A proline in a loop, flanked by a histidine and a cysteine, marks the binding site on ImpM, a type VI secretion system protein from Simiduia.

Target sequence: MNMLERTMGIYGKLPAHGDFIERNVPRRFLDVWDDWLQRCLANSHDAAGEEWLESYLTSPVWYFSLGHGVIDANPWIGIIVPSVDAVGRYFPLSIIVRLEPDDDPHFTLVNNSQHFDELADDVINAMQHGLTIEELWPSLQRKENQHFESAKLASRHLSDSNATLCQIEASDPQQSLARLSYAHTRLAHPCSSLWYCKPSAGVPSTCITLPGLPPADYFWPMISHHWDEL

Starting minibinder, 79 residues: MLVFDVTRAGYRWIVVAERHIDEDTGEIIFDVEVFNADRPDEEPHKVSISGIDNRKQLERFLKLLFGEDAKIELIEEEE

A model of the two together, with the target as the first chain:
Amino acid sequence: MNMLERTMGIYGKLPAHGDFIERNVPRRFLDVWDDWLQRCLANSHDAAGEEWLESYLTSPVWYFSLGHGVIDANPWIGIIVPSVDAVGRYFPLSIIVRLEPDDDPHFTLVNNSQHFDELADDVINAMQHGLTIEELWPSLQRKENQHFESAKLASRHLSDSNATLCQIEASDPQQSLARLSYAHTRLAHPCSSLWYCKPSAGVPSTCITLPGLPPADYFWPMISHHWDEL
Amino acid sequence: MLVFDVTRAGYRWIVVAERHIDEDTGEIIFDVEVFNADRPDEEPHKVSISGIDNRKQLERFLKLLFGEDAKIELIEEEE
């Protein structure tokens, strides 16, 4: 058994705690991720002015797929949930999952969307009921292996053409489309990520792909849904 | 310093990798910059990679990054 091939971590703020909480997040991931989120929050405050808090409190859970080379050699998937600490300082809570080098991160995220929905629900429940990380983390770990199924890269380009081939045994064409999405995104931007949020009261689902992590000034549209300001 | 010319499906990239040792952990780190050769005014993507000790392992990572069908050529090697 290779327990290091897939690893779930959690980082950010929970209302039961007065400071950051962290479980099982590699140092290199944390350094990049925290720096990025700090810059995102700072830029969103500058962009939003007085509107920031209302927008943040109603902002969606974001699901993400970080391709190879975005953070490190491995692909990563996970969720970001709006959160706050015990003293009222706002900062998201992230659940991250390191995938194996031969996994397709876009498809693995989509194929396990119910799993991530359940993790998001558990995090939100912990926030609402003041659960500590000592109470929340074991329940998340118990779900880590339930119904989770990683999916391998299965796309290749045919020689001398722009054709991309995906051959898999699944009968559902959505599985092929998700793999083709990662293959095509990587053609133009080899170190790319995909981000989506689910629809909510009057706000449609948003899905975006881009090189690297989102620029810090994209965070305001992500939490406010004000994409027309870009 | 290692410099690779990477081509795939009509796209061309220049990859610059610099090897160093992290003073805190003793790990070998490759600082990698990925340039779009067809858009020289774009900023490169930058990433630091551990767990790669040598050129062969670095080339394997580049295959994961660009795809197995990518043509990867070492065009420059300096210390």

Structures and binding changes alike come from a prediction model's scoring of the interface, not from experiments. The binder's strands and helix meet that proline, Pro190, along with the target's loop from His68 to Ala73 and its helical residues Arg28 and Leu187. Each step mutates the best design so far, and only improvements are carried forward.

Q: What comes of changing tyrosine 11 to isoleucine and tryptophan 13 to glutamine?

A: The design ranks far lower. These second-strand rings lay against the target, Tyr11 on Leu187 and Trp13 on Ala188 and Pro190. Without them no reliable complex is predicted, perhaps because too much nonpolar cover is gone.

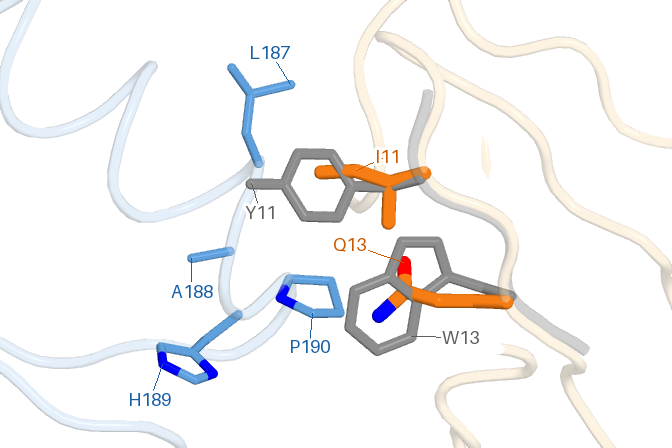
Tyrosine 11 to isoleucine and tryptophan 13 to glutamine, old side chains gray and new orange, with target Leu187 to Pro190 in blue. Here and below, any dashes link polar atoms that lie close in one sampled model; some don't hold up in repeat predictions, and the text doesn't count them.

Q: What about isoleucine 29 to glutamine with valine 47 to arginine?

A: The pair is predicted to weaken binding greatly. Binder Ile29 rested on target Arg28, and binder Val47 on target Gly69. The binder's placement becomes uncertain; plausibly, polar groups fit poorly where hydrocarbon sat.

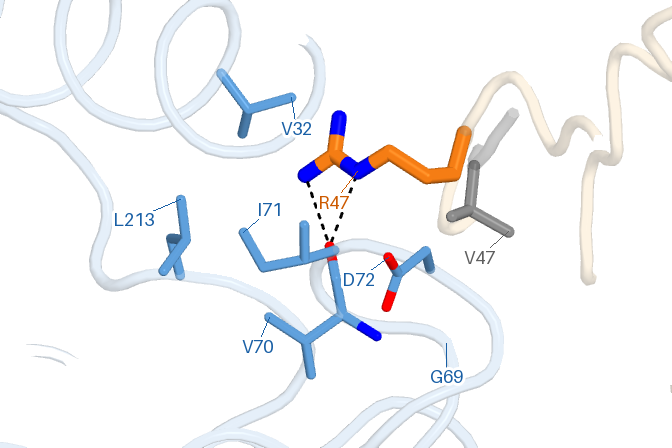
Valine 47 to arginine, near target Gly69 to Asp72.

Q: How do isoleucine 29 to methionine, leucine 64 to asparagine and leucine 65 to phenylalanine fare?

A: They are far inferior by the score, with no dependable docking. Both helix leucines made backbone hydrogen bonds to target Arg186, with Leu64 against target Pro101 and Leu65 against His68, Pro190 and Cys191. Phenylalanine may crowd that spot, though any of the three could be responsible.

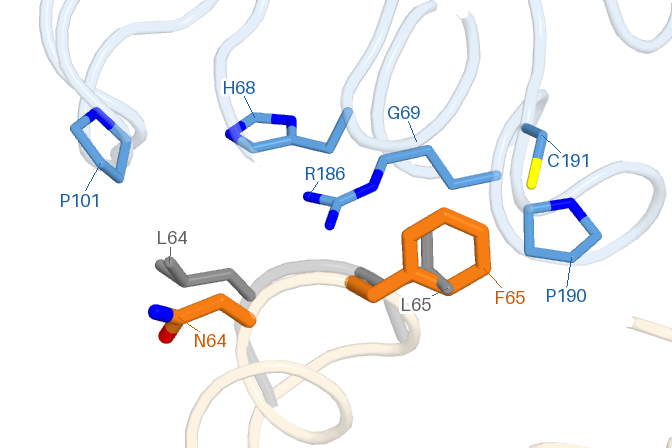
Leucine 64 to asparagine and leucine 65 to phenylalanine, with target His68, Pro101 and Pro190.

Q: And tyrosine 11 to phenylalanine alone?

A: It ranks about level and is not kept. The ring still covers target Leu187 and also meets Ala188, suggesting that the hydroxyl contributes little.

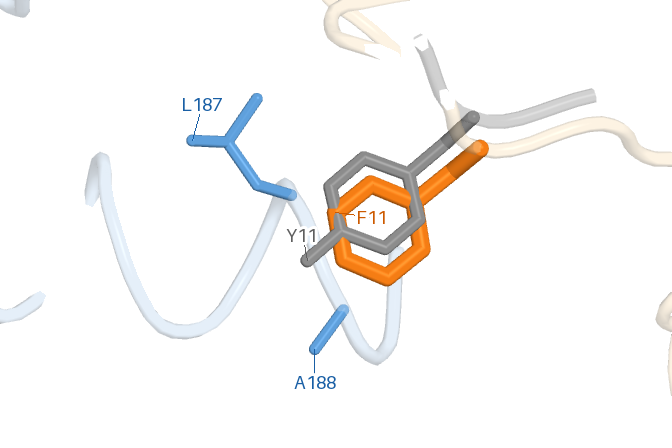
Tyrosine 11 to phenylalanine, beside target Leu187 and Ala188.

Q: What follows from asparagine 36 to isoleucine, histidine 45 to tryptophan and aspartate 69 to asparagine?

A: This step is predicted to diminish binding sharply, leaving no trustworthy arrangement. Binder Asn36 had no lasting contact and Asp69 only grazed target His157, but binder His45, on the fourth strand, hydrogen-bonded to the target's Gly69 backbone and leaned on Cys191. That makes the bulky tryptophan the likeliest suspect.

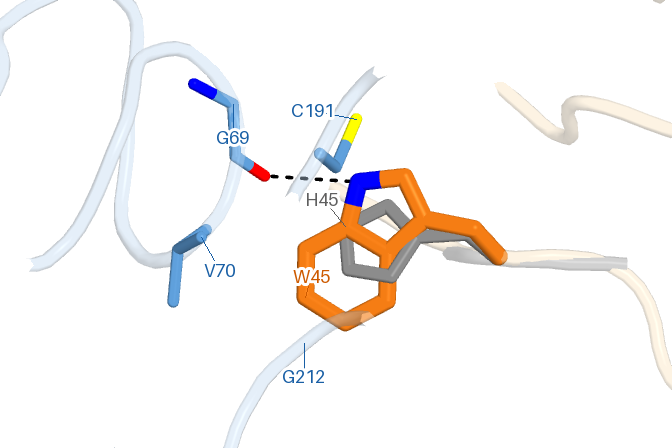
Histidine 45 to tryptophan, with target Gly69 and Cys191.

Q: Where do valine 34 to isoleucine and serine 48 to alanine lead?

A: The design ranks higher, and both mutations stay. One carbon longer, binder Ile34 reaches from the third strand to rest on target Pro190, which valine only brushed. Binder Ser48 skimmed target Arg28, Ile71 and Asp72; alanine skims just Ile71. Fuller cover of the proline may help, but neither mutation is tested alone.

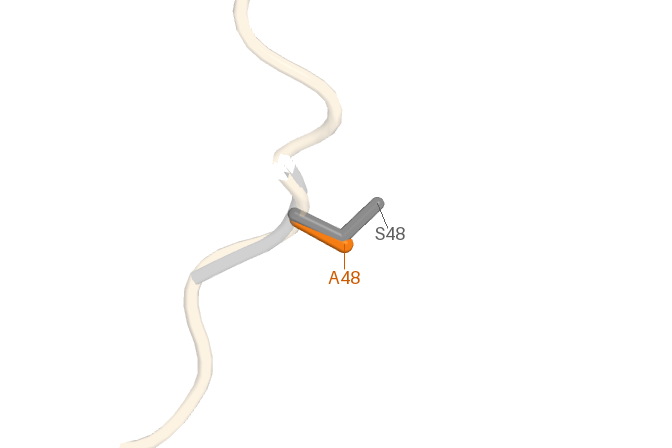
Serine 48 to alanine on the binder.

Q: What does aspartate 24 to glutamate do?

A: Predicted binding is essentially unchanged, so aspartate remains. This loop position gains a salt bridge with target Arg27 where it had no steady partner. Water may compete for those charges, leaving little net benefit.

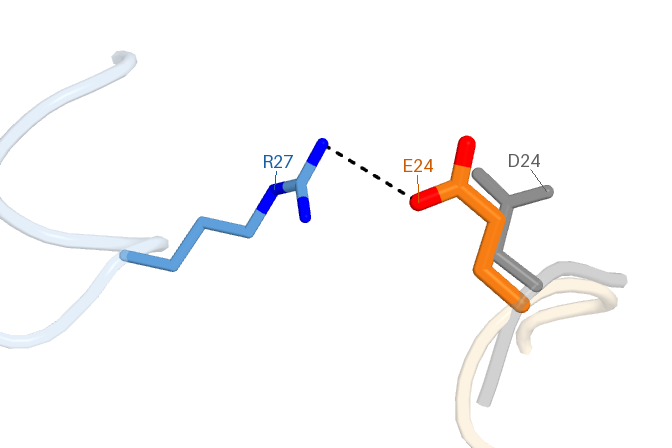
Aspartate 24 to glutamate, with target Arg27.

Q: How about phenylalanine 61 to leucine?

A: It is comparable by the score and is set aside. Leucine meets target Ala73 from the helix as the ring did, although binder Leu65 loses contact with target Pro190 and Cys191. An aromatic ring seems unnecessary here.

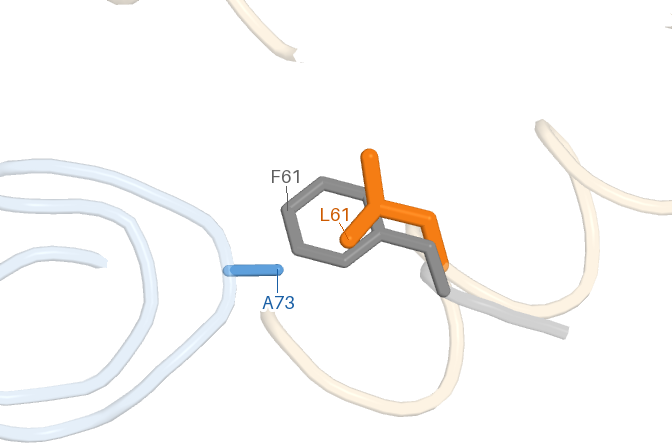
Phenylalanine 61 to leucine, beside target Ala73.

Q: What happens with isoleucine 29 to threonine and isoleucine 49 to leucine?

A: The ranking hardly moves, and neither is kept. The shorter Thr29 only grazes target Arg28, while binder Leu49 preserves the packing against target Asp72 and Ala73. Binder Trp13 and His45 lose target His189, and binder Ile34 loses Pro190, so those contacts appear dispensable.

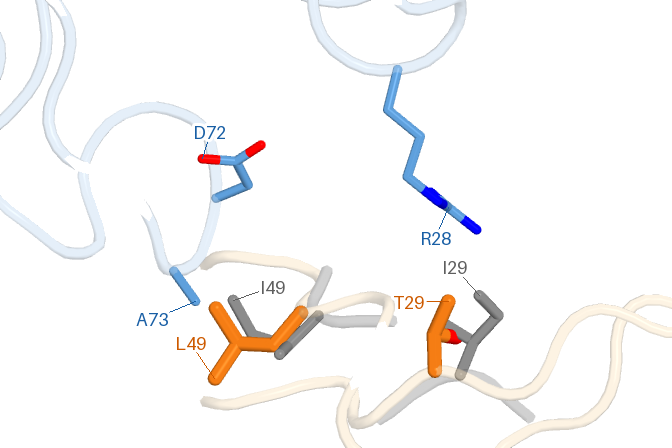
Isoleucine 29 to threonine and isoleucine 49 to leucine, with target Arg28, Asp72 and Ala73.

Q: And leucine 65 to tyrosine with phenylalanine 66 to tryptophan?

A: The design ranks much lower and cannot be placed with confidence. Both original helix residues pressed on target Pro190. Each replacement is larger, so crowding is a reasonable inference.

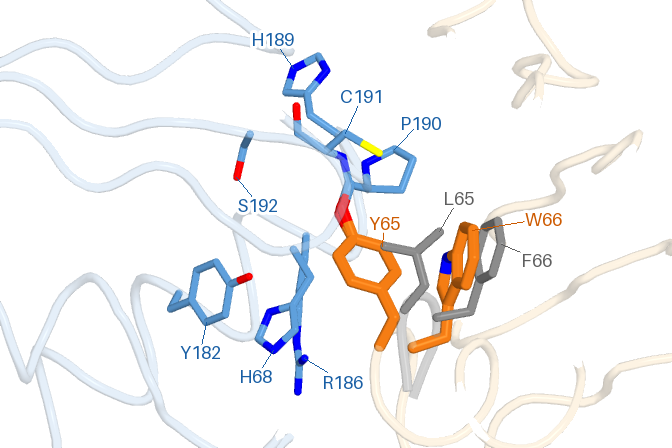
Leucine 65 to tyrosine and phenylalanine 66 to tryptophan, with target His68, Arg186 and Pro190.

Q: What results from isoleucine 29 to tryptophan and leucine 65 to valine?

A: Together they are predicted to weaken binding. Binder Trp29 no longer holds target Arg28, whereas binder Val65 keeps leucine's contacts. The same His189 and Pro190 contacts lapse as in the threonine step, where the ranking held, so suspicion falls on the tryptophan.

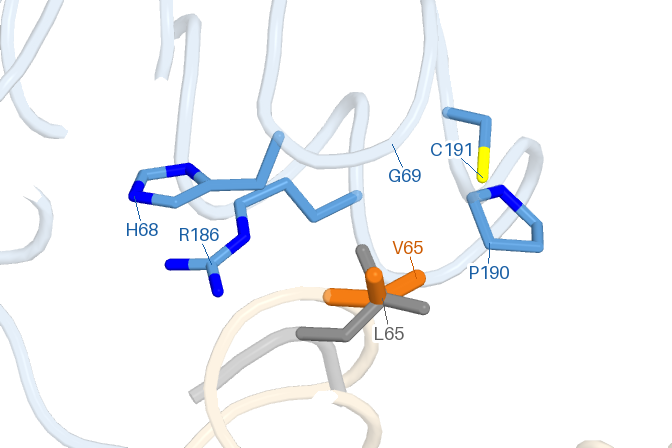
Leucine 65 to valine, with target His68, Pro190 and Cys191.

Q: How do isoleucine 49 to leucine, leucine 64 to arginine and leucine 65 to valine fare?

A: This design is superior by the score and becomes the best so far. Binder Arg64 retains the packing on target His68 and Pro101, reaches Leu153 and forms a salt bridge with Asp102. Its long stem and charged tip seem suited to a nonpolar patch beside an acid, though its effect is not isolated. Binder Leu49 and Val65 pack as their predecessors did, but Val65 lacks the backbone bond to target Arg186. Binder Phe61 gains target Gly69, while the same His189 and Pro190 contacts lapse again.

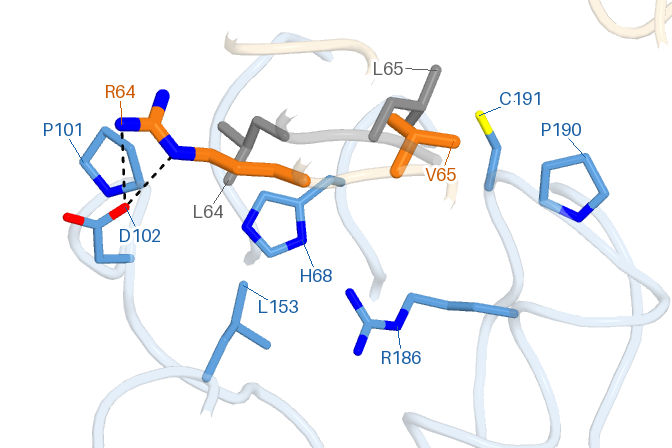
Leucine 64 to arginine and leucine 65 to valine, with target Pro101, Asp102, Leu153 and Pro190.

Q: What does valine 65 to alanine do?

A: It is predicted to boost binding and is kept. Valine sat against target His68, Pro190 and Cys191; alanine merely brushes these and Arg186. Binder Trp13 regains target His189, while it and binder Tyr11 lose Ala188. The contacts do not readily explain the gain; perhaps a smaller side chain lets the helix settle more comfortably.

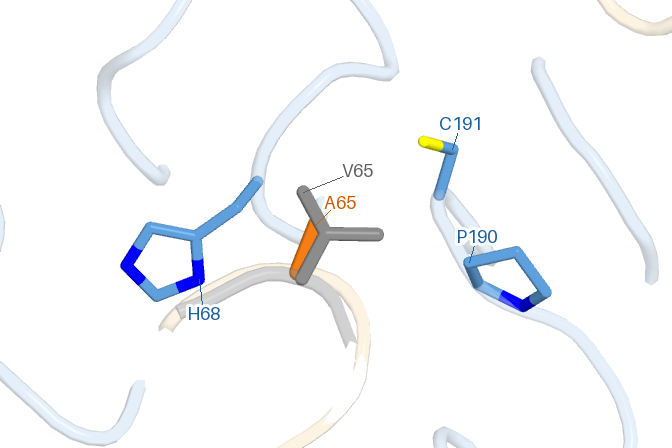
Valine 65 to alanine, with target His68, Pro190 and Cys191.

Q: What about tryptophan 13 to histidine, glutamate 27 to tryptophan and serine 50 to tryptophan?

A: The design ranks about the same and is not adopted. Binder His13 keeps target Pro190 but not His189. Target Arg28 loses its salt bridges with binder Asp22 and Glu27 and its packing with Ile29, gaining Trp50 instead. Binder Arg8 adds hydrogen bonds to the target backbone at Arg186 and Leu187, and binder Tyr11 recovers Ala188. Gains and losses may cancel.

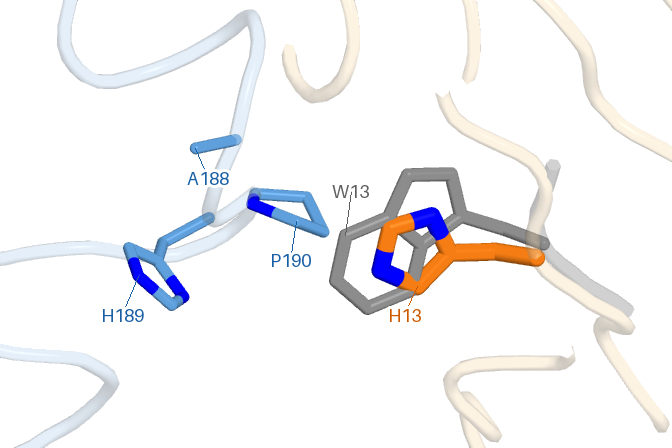
Tryptophan 13 to histidine, with target Ala188, His189 and Pro190.

Q: Where do glutamate 23 to lysine and serine 50 to proline lead?

A: Predicted binding holds steady, and neither loop mutation is retained. Position 23 has no stable target contact either way. Binder Pro50 rests on target Arg28, which serine only skimmed, but binder Glu27 loses its salt bridge there, possibly an even trade.

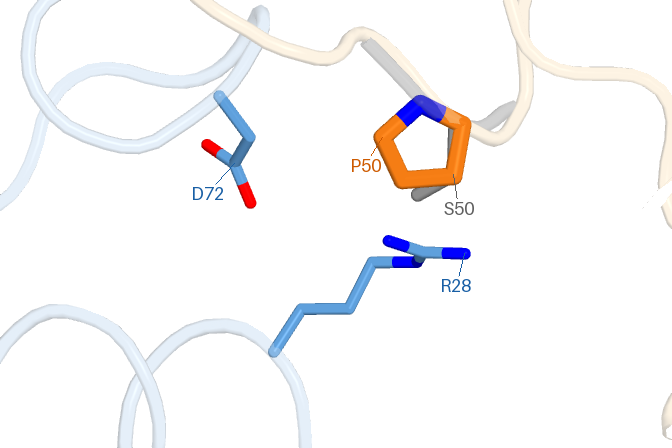
Serine 50 to proline, near target Arg28 and Asp72.

The best design overall carries Ile34, Ala48, Leu49, Arg64 and Ala65. It ranks far higher than the start, with a confidently predicted interface.

Final sequence: MLVFDVTRAGYRWIVVAERHIDEDTGEIIFDVEIFNADRPDEEPHKVALSGIDNRKQLERFLKRAFGEDAKIELIEEEE

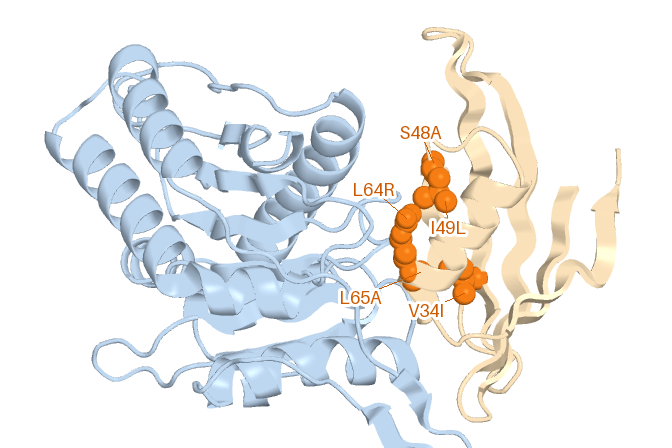
The final complex, target pale blue and binder pale orange, with mutated side chains as orange spheres.

On the binder's helix, the predictions favor arginine at 64, spanning target His68, Pro101, Leu153 and Asp102, and a small alanine at 65. They favor keeping rings at binder 13 and 66 against target Pro190, and at 11 near Leu187. Along the target's His68 to Ala73 loop, the preferred binder has His45 for its hydrogen bond and nonpolar residues at 47, 49 and 61. Target Arg28 is well served by binder Asp22, Glu27 and Ile29, although other packing there ranks similarly. The changes to avoid, each seen only in combination, are large rings at 29 or 65, tryptophan at 45 or 66, arginine at 47, and removing both rings at 11 and 13.